Minibinder variants against a Glycomyces ATP-binding cassette protein

A phenylalanine in a loop, flanked by an arginine and a threonine, marks the binding site on this target, an ATP-binding cassette domain-containing protein from Glycomyces. All structures and binding effects here are computed rather than measured, and may be mistaken.

Target sequence: MSDSRDETKEMTALPGIGGAPSEGAAVSDKTAIFDRSDVTGEPFLVAQGLSAKGHQGAVFTGIDVSAELGQLVAVSGDAGDGRSALLLALSGRFTLSGGTLKVDGRTEPGQIRRRFTVALAGPAIGFDEYHTVATCIKETITVSKGAATRANIAAWLDRLALHLDSGDTFGFLPRIEQLRFAIACAAAARTPAIVVDDIDTGLNGAGGELVFESLRTVADAGQLVLAACTRHDPPADTVVDLRGNRLENGGRK

Starting 86-residue minibinder: MSDIIENIIDQEIDDEGDLLISLQLFNYFAPRYMMEVEGNKEVYDKTEEYKEEAKDIVANSELPFEERKKRTLEVVREFKELIDSQ

Structure prediction before any mutation:
């Protein structure tokens, strides 16, 4: 098998998850026992019939999605449609009432959570608005247990063409900079996947396109990207549209 | 909103990242849930006290992770009991 074990993929990102996931040839030779984890044909993430219920009925039901490393998955819906809950569920952080979820061959929530970094873009899950960029970077390094370093955060900021002063206060950054800074920090944590909620609220069309381009850059570097948005037809490899799901979920008021 | 708060209580919290996310979800959704049940001033004041208490616990570098986790979840449960009584 011709070798796309070229060092580019393995040198850039994730130990053991260097395989180019998209179709075609497989193969990476590094971390896992070199037995066939990259060549099995099984998607990195497989969700079948995923359901969750809350206090007032279903939060989401019957969600089917699969994804590979290097892909961008968009969860599309309106406020109250369960976007945040589904993103949390797919990353092992929301209790399911039904269906199956498998991520990187794992089904235990704790193992699944280790495959994801949640970008701290806000508003629900975000950096403290009063912290400086420097403090946010320090927090990112600590939470990632050193997998993110100042050097690779700086490299991601540069790759996204994002220029921030370390003394800038996070909450005073324009929303697009908050999002792209948080995306860079999440990518730098070197997990196989990242999760970004609420990526187009408060942005004009050009701002939204730049955020999607930033997410595409992360995906192209080899990580799976899960993102929630309000656009009906976002520029993603897969779109999970919750609007129809909401009506079938018991008509939450 | 109650589903997010209940989820915090039900989730396994294995590391600092999990705890930070739980804190963030609590801080964001607790006041919104209080508003949803139309809490009075006393409920509002208690909600703000719980938010600050949780933040202080999570930030307390003198406590080990398991103790910070335990105390944070106790705050979330106390908040849920308060709101459920409304």
């Amino acid at each position: 098998m011709s070798d796309s074990r070229d060092e580019t993929k393995e040198m850039t990102a994730l130990p053991g998850i260097g395989g180019a996931p998209s179709e075609g040839a497989a193969v990476s030779d590094k971390t896992a026992i070199f037995d066939r984890s990259d060549v099995t044909g099984e998607p990195f993430l497989v969700a079948q019939g995923l359901s969750a219920k809350g206090h007032q009925g279903a939060v989401f039901t019957g969600i089917d999605v699969s994804a590979e490393l290097g892909q961008l998955v968009a969860v599309s819906g309106d406020a109250g449609d369960g976007r945040s809950a589904l993103l949390l569920a797919l990353s092992g952080r929301f209790t399911l009432s039904g269906g199956t979820l498998k991520v990187d061959g794992r089904t235990e929530p704790g193992q699944i959570r280790r495959r994801f970094t949640v970008a701290l873009a806000g508003p629900a899950i975000g950096f403290d608005e009063y912290h400086t960029v420097a403090t946010c970077i320090k927090e990112t390094i600590t939470v990632s247990k050193g997998a993110a370093t100042r050097a690779n955060i700086a490299a991601w900021l540069d790759r996204l063409a994002l220029h921030l002063d370390s003394g800038d206060t996070f909450g005073f950054l324009p929303r697009i900079e908050q999002l792209r800074f948080a995306i860079a920090c999440a990518a730098a944590a070197r997990t196989p996947a990242i999760v970004v909620d609420d990526i187009d609220t408060g942005l004009n069309g050009a701002g939204g396109e730049l955020v999607f381009e930033s997410l595409r850059t992360v995906a192209d570097a080899g990580q799976l990207v899960l993102a929630a948005c309000t656009r009906h037809d976002p520029p993603a490899d897969t779109v999970v549209d919750l609007r129809g799901n909401r009506l079938e979920n018991g008509g939450r008021k | 909103m109650s589903d997010i708060i209940e989820n915090i209580i039900d989730q396994e919290i294995d590391d600092e990242g999990d705890l930070l996310i739980s804190l963030q979800l609590f801080n964001y959704f607790a006041p919104r849930y209080m508003m949803e049940v139309e809490g009075n001033k006393e409920v509002y004041d208690k909600t703000e006290e719980y938010k600050e208490e949780a933040k202080d616990i999570v930030a307390n570098s003198e406590l080990p992770f398991e103790e910070r986790k335990k105390r944070t979840l106790e705050v979330v449960r106390e908040f849920k009991e308060l709101i459920d009584s409304q």

The binder's first helix lies against target Phe94 and Thr95, an acidic loop faces target Arg113 and Lys145, and the second helix reaches target Ile125. Each variant is compared with the template, the best design so far, and its replacements carry forward only if it becomes the template. Every replacement is in the binder.

What does p.Ala59Tyr do in the third helix, where alanine has no lasting target contact? Prediction: The modelled interface improves, and this variant becomes the template. Tyrosine rests against target His131 and hydrogen-bonds to Glu139 as the binder shifts. Its long, hydroxyl-tipped side chain probably spans a gap that alanine cannot.

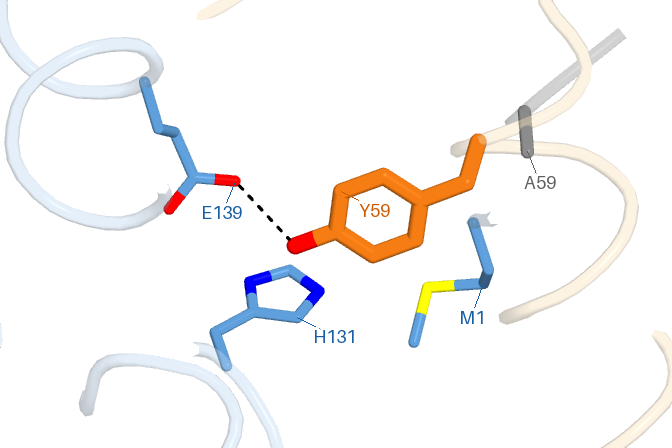
The p.Ala59Tyr site with target His131 and Glu139, showing the old side chain in gray, the new in orange and target residues in blue. Throughout, dashed lines are the polar contacts of just the one model drawn; the text counts only contacts that most of the models share.

Does p.Val76Leu matter, given that this fourth-helix valine stays off the target? Prediction: The variant is expected to bind much worse. Leucine also stays off the target, but the binder shifts and its Asn7 loses a hydrogen bond to the target's Arg93 backbone. The larger side chain may disturb the binder's own packing.

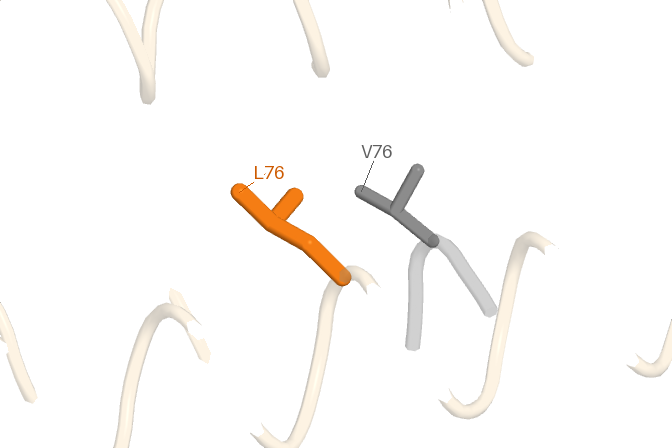
The p.Val76Leu site, with no target residue near enough to draw.

What follows from the charge reversal p.Asp10Lys, where the first helix grazes target Thr95? Prediction: Modelled binding is about the same. Lysine likewise only brushes Thr95, suggesting that charge matters little here in this pose.

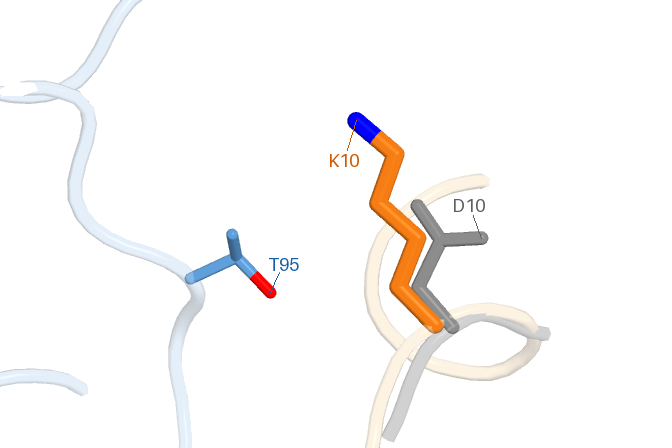
The p.Asp10Lys site beside target Thr95.

How do p.Gln11Gly, p.Ile21Glu and p.Gln24Met fare together? Loop residue Gln11 contacts target Arg93, Phe94 and Thr95. In the second helix, Ile21 meets target Arg93, Val118 and Ile125, while Gln24 touches target Ile125 and hydrogen-bonds to the Gly126 backbone. Prediction: The modelled interface deteriorates sharply, and the binder sits differently. Glycine loses the loop contacts, glutamate pairs with target Arg93, and methionine meets target Leu120 and Val143. Lost hydrogen bonds may contribute, but no single replacement can be blamed.

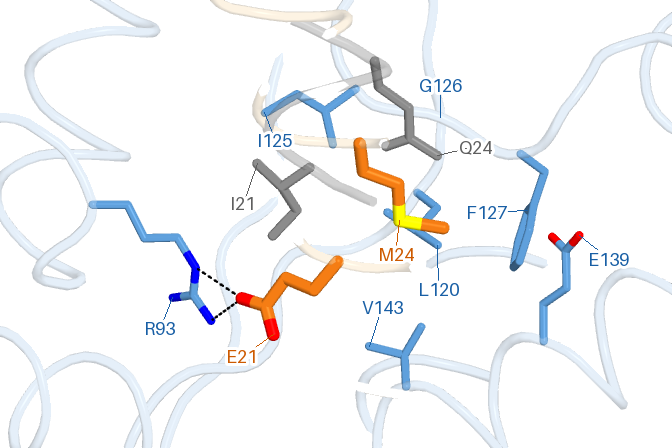
The p.Gln24Met and p.Ile21Glu sites with target Arg93, Leu120, Ile125, Gly126 and Val143.

What about p.Pro31Ser, at a second-helix proline with no steady target partner? Prediction: It is predicted to be harmless, without a clear gain. Serine touches target Ala124 and the binder shifts, with contacts gained and lost elsewhere perhaps cancelling.

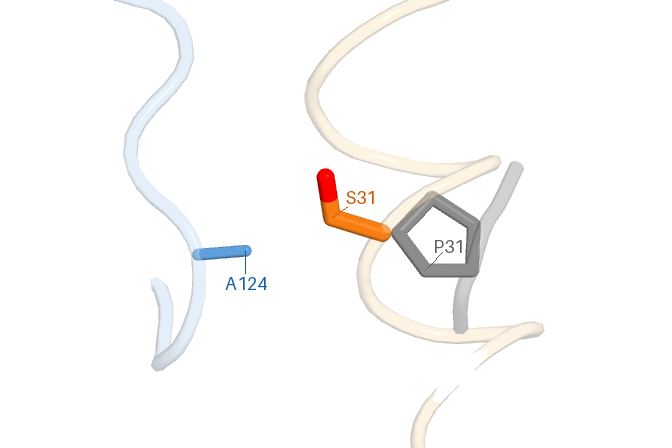
The p.Pro31Ser site with target Ala124, the old binder overlaid on the new pose.

What happens with p.Asp18Trp, where the second-helix aspartate forms salt bridges with target Arg93 and Arg113? Prediction: It is predicted to be very harmful. The binder cannot be placed reliably, so its new contacts are unknown. A bulky, neutral ring is probably a poor substitute for a carboxylate between two positive charges.

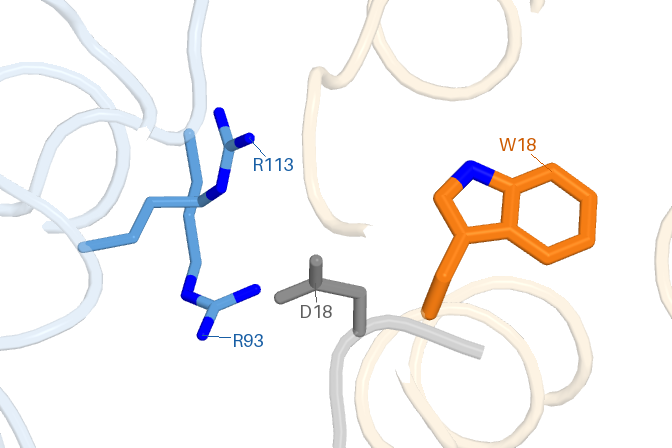
The p.Asp18Trp site with target Arg93 and Arg113, the variant overlaid on the template's pose.

What comes of combining p.Asn7Gln, p.Asp10Lys and p.Gly17Ala? First-helix Asn7 touches target Phe94 and hydrogen-bonds to Arg93 and Thr95, while binder Asp10 and Gly17 skim target Thr95 and Val143, respectively. Prediction: Computed binding hardly changes. Glutamine keeps the Phe94 contact and Thr95 hydrogen bonds, and the other two positions remain marginal. Retaining an amide probably preserves most of asparagine's role.

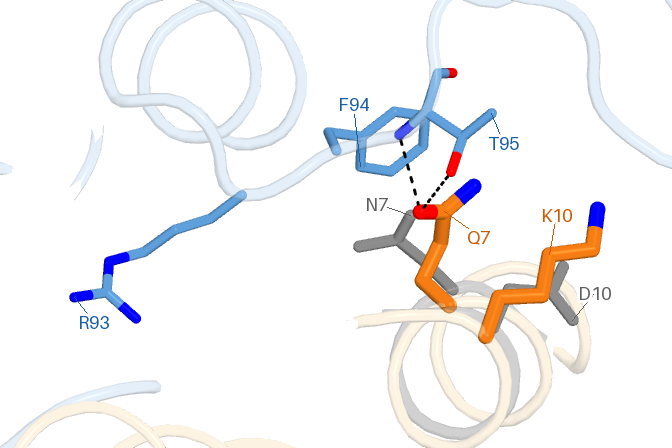
The p.Asn7Gln and p.Asp10Lys sites with target Arg93, Phe94 and Thr95.

And if p.Gly17Ala, near target Val143, accompanies p.Tyr59Asn and p.Arg68Lys? The tyrosine engages target His131 and Glu139, while the fourth-helix arginine has no target partner. Prediction: The variant is predicted to bind worse. In a shifted pose, alanine meets target Val143 and Lys145, but neither asparagine nor lysine holds the target. Losing tyrosine is a plausible cause, though it is not isolated here.

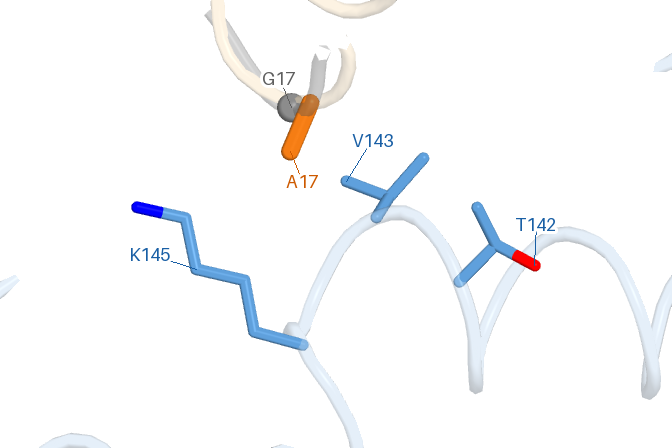
The p.Gly17Ala site with target Thr142, Val143 and Lys145, the old binder overlaid on the new pose.

How does the binder respond to p.Ile21Arg, p.Gln24Thr and p.Val37Tyr, all in the second helix? Isoleucine and glutamine both lean on target Ile125, whereas valine makes no lasting contact. Prediction: The modelled interface deteriorates greatly. The binder adopts another pose, in which arginine merely grazes target Val143, threonine Leu120 and Ile125, and tyrosine His55. Repulsion from target Arg93 and threonine's shorter reach could both contribute.

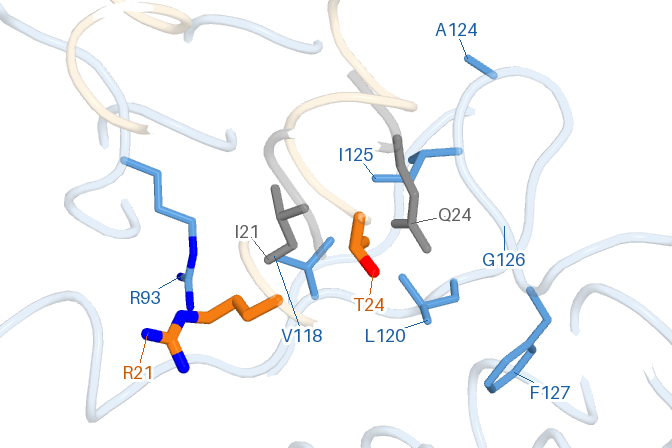
The p.Gln24Thr and p.Ile21Arg sites with target Arg93, Val118, Leu120, Ile125 and Gly126.

What does p.Val37Asp alone do at that unengaged position? Prediction: Modelled binding stays about level. Aspartate finds no steady partner either, which probably explains the indifference.

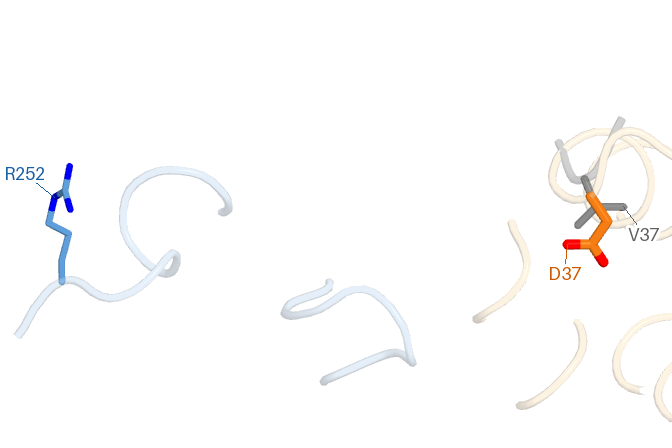
The p.Val37Asp site with target Arg252.

What is the effect of p.Asp3Tyr in the first helix, where aspartate touches target Gly54 and Val59 and hydrogen-bonds to the His55 backbone? Prediction: It is predicted to be helpful, and joins Tyr59 in the template. The ring lies against target Val59, Ala85 and Phe94, although binder Ile4 loses touch with Phe94. This nonpolar patch likely suits an aromatic ring better than a charge.

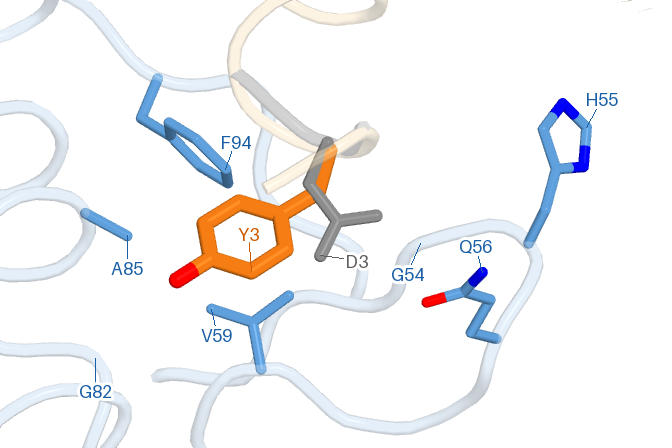
The p.Asp3Tyr site with target Gly54, His55, Val59, Ala85 and Phe94.

How does p.Gln24Trp fare, at the glutamine that meets target Ile125 and the Gly126 backbone? Prediction: Much worse binding is expected. Tryptophan settles against target Leu120 and Val143, the binder shifts, and its Tyr3 leaves the nonpolar patch. As with methionine and threonine, the backbone hydrogen bond disappears, suggesting that glutamine's length and polarity help seat the helix.

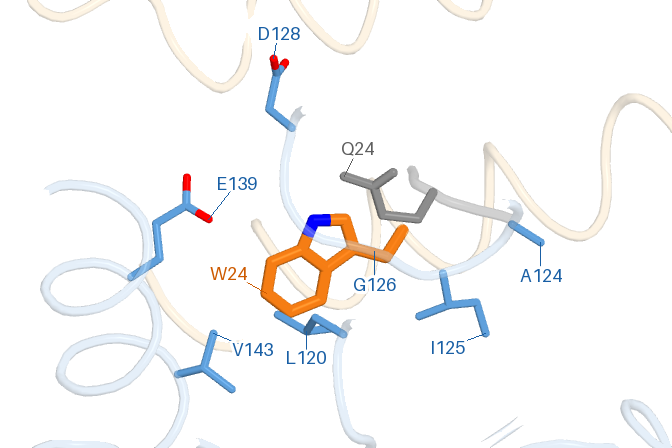
The p.Gln24Trp site with target Leu120, Ile125, Gly126 and Val143.

What if p.Tyr59Ser puts a smaller hydroxyl-bearing residue opposite tyrosine's partners, target His131 and Glu139? Prediction: The modelled interface deteriorates. Serine holds neither, and binder Lys55 loses its salt bridge to target Asp128. Alanine, asparagine and serine all appear too short for this position.

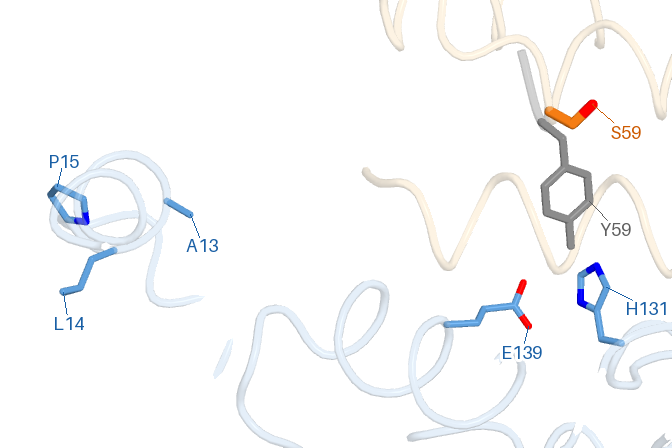
The p.Tyr59Ser site with target residues including His131 and Glu139.

What does p.Asp14Leu do in the acidic loop, where aspartate forms a salt bridge with target Arg113? Prediction: It is predicted to be harmful. Leucine only skims target Gly110 and Arg113. Binder Gln11 and Glu12 gain hydrogen bonds to that arginine, but these apparently do not make up for the charge pair.

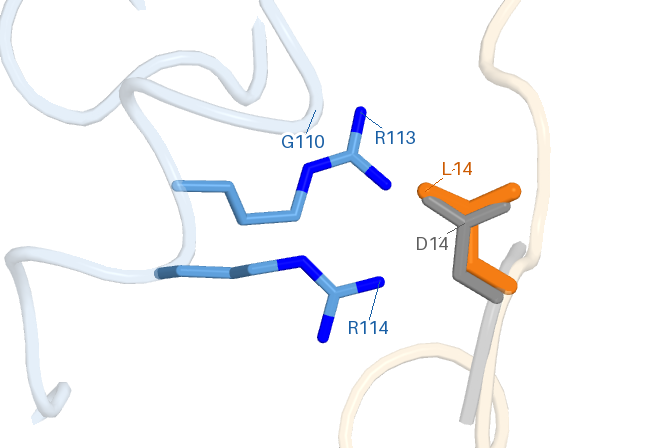
The p.Asp14Leu site with target Gly110, Arg113 and Arg114.

What results from p.Asp10Lys, p.Ile21Glu and p.Pro31Ser together? Aspartate brushes target Thr95, isoleucine meets target Arg93, Val118 and Ile125, and proline has no steady partner. Prediction: The variant is predicted to bind better, and all three enter the template. In a shifted pose, lysine hydrogen-bonds to target Thr95, glutamate forms salt bridges with Arg93 and Arg113, and serine touches Ala124. Charge pairing is an appealing explanation, since the other two replacements are neutral alone on an earlier template. However, glutamate is never tested alone and also occurs in an unfavorable combination, so credit belongs to the set.

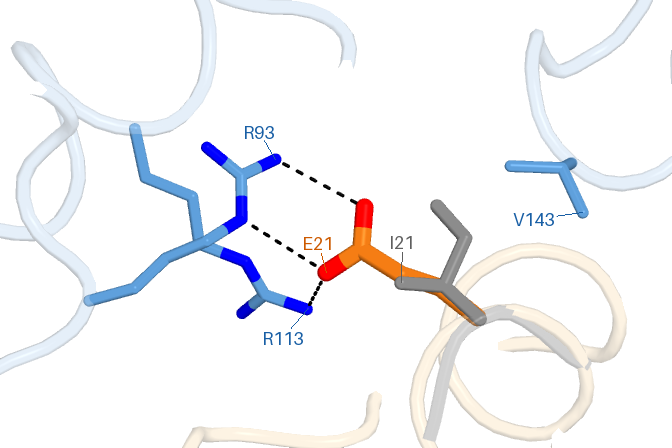
The p.Ile21Glu site with target Arg93, Arg113 and Val143, the old binder overlaid on the new pose.

Does p.Met35Ile matter where the second helix rests on target Pro123? Prediction: Computed binding is essentially unchanged. Isoleucine keeps the contact, so either nonpolar side chain seems adequate.

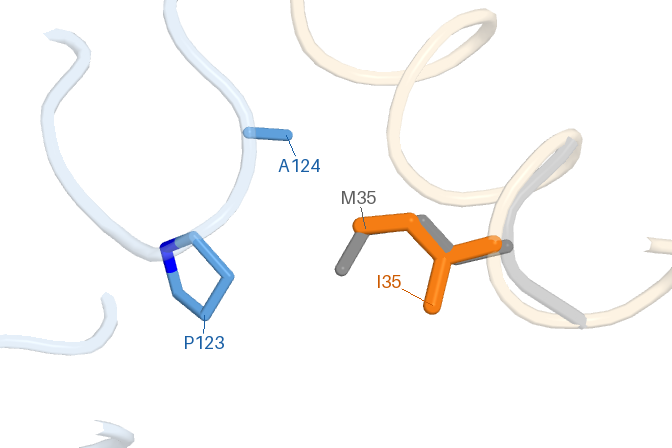
The p.Met35Ile site with target Pro123 and Ala124.

How do p.Met1Arg, p.Tyr28Leu and p.Met35Val act together? The binder's Met1 backbone hydrogen-bonds to target Asp81, and its Met35 touches target Pro123. Second-helix Tyr28 nestles against target Leu120, Ala124 and Ile125 and hydrogen-bonds to Asp197. Prediction: The set is predicted to be very harmful. Arginine and valine make no lasting contact, and leucine only grazes target Ala124 and Gly126. Losing tyrosine's ring and hydroxyl may matter most, but the effects cannot be separated.

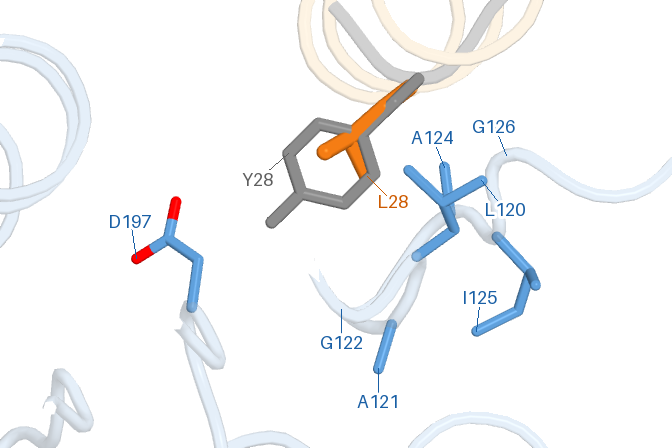
The p.Tyr28Leu site with target Leu120, Ala124, Ile125, Gly126 and Asp197.

What about p.Gln11Asp, at the loop glutamine lying against target Arg93? Prediction: The variant is predicted to bind worse. Aspartate holds no target residue, and the salt bridge to target Arg113 from binder Asp18 gives way to one from binder Glu12. Like glycine, aspartate may lack the reach needed here.

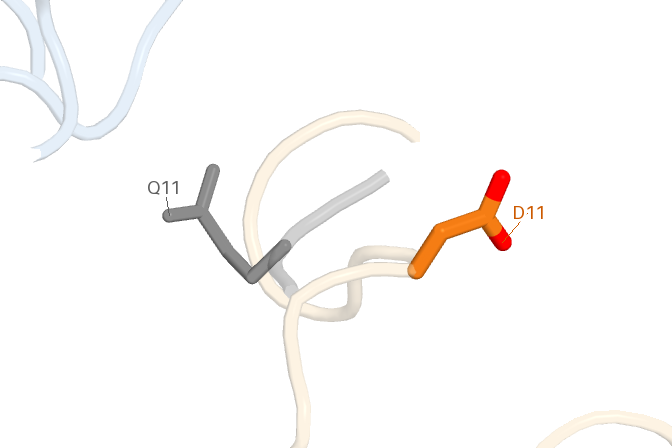
The p.Gln11Asp site, the old binder overlaid on the new pose, with no target residue near enough to draw.

The best design overall carries p.Asp3Tyr, p.Asp10Lys, p.Ile21Glu, p.Pro31Ser and p.Ala59Tyr. It is predicted to bind far better than the start, with a confidently modelled interface.

Final sequence: MSYIIENIIKQEIDDEGDLLESLQLFNYFASRYMMEVEGNKEVYDKTEEYKEEAKDIVYNSELPFEERKKRTLEVVREFKELIDSQ

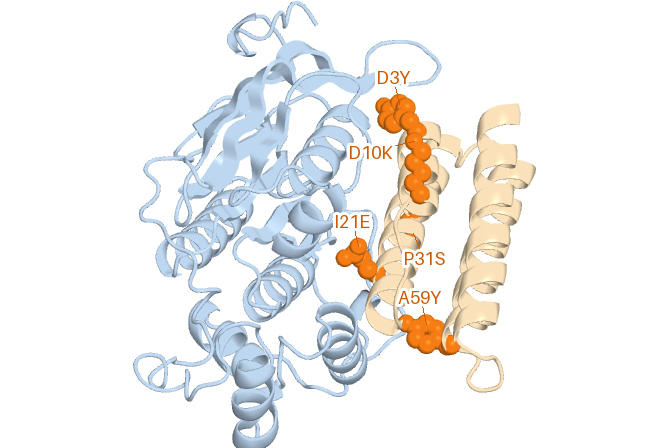
The final complex, with the target pale blue, the binder pale orange and side chains that differ from the start as orange spheres.

The predictions favor tyrosine at binder position 3, against target Val59 and Phe94, and at position 59, reaching target His131 and Glu139. Single replacements support both. Tyrosine at position 28, beside target Ile125 and Asp197, also looks important, though it is changed only in combination. Facing target Arg93, Arg113 and Lys145, the predictions favor well-placed acids: binder Asp18, Asp14 in the pose where it is tested, and Glu21 in company with Lys10 and Ser31. They also favor glutamine at positions 11 and 24, and accept either amide at 7 and methionine or isoleucine at 35. They argue against short side chains at 11 and 59, tryptophan at 18 or 24, and leucine at 14 or even at 76, away from the interface.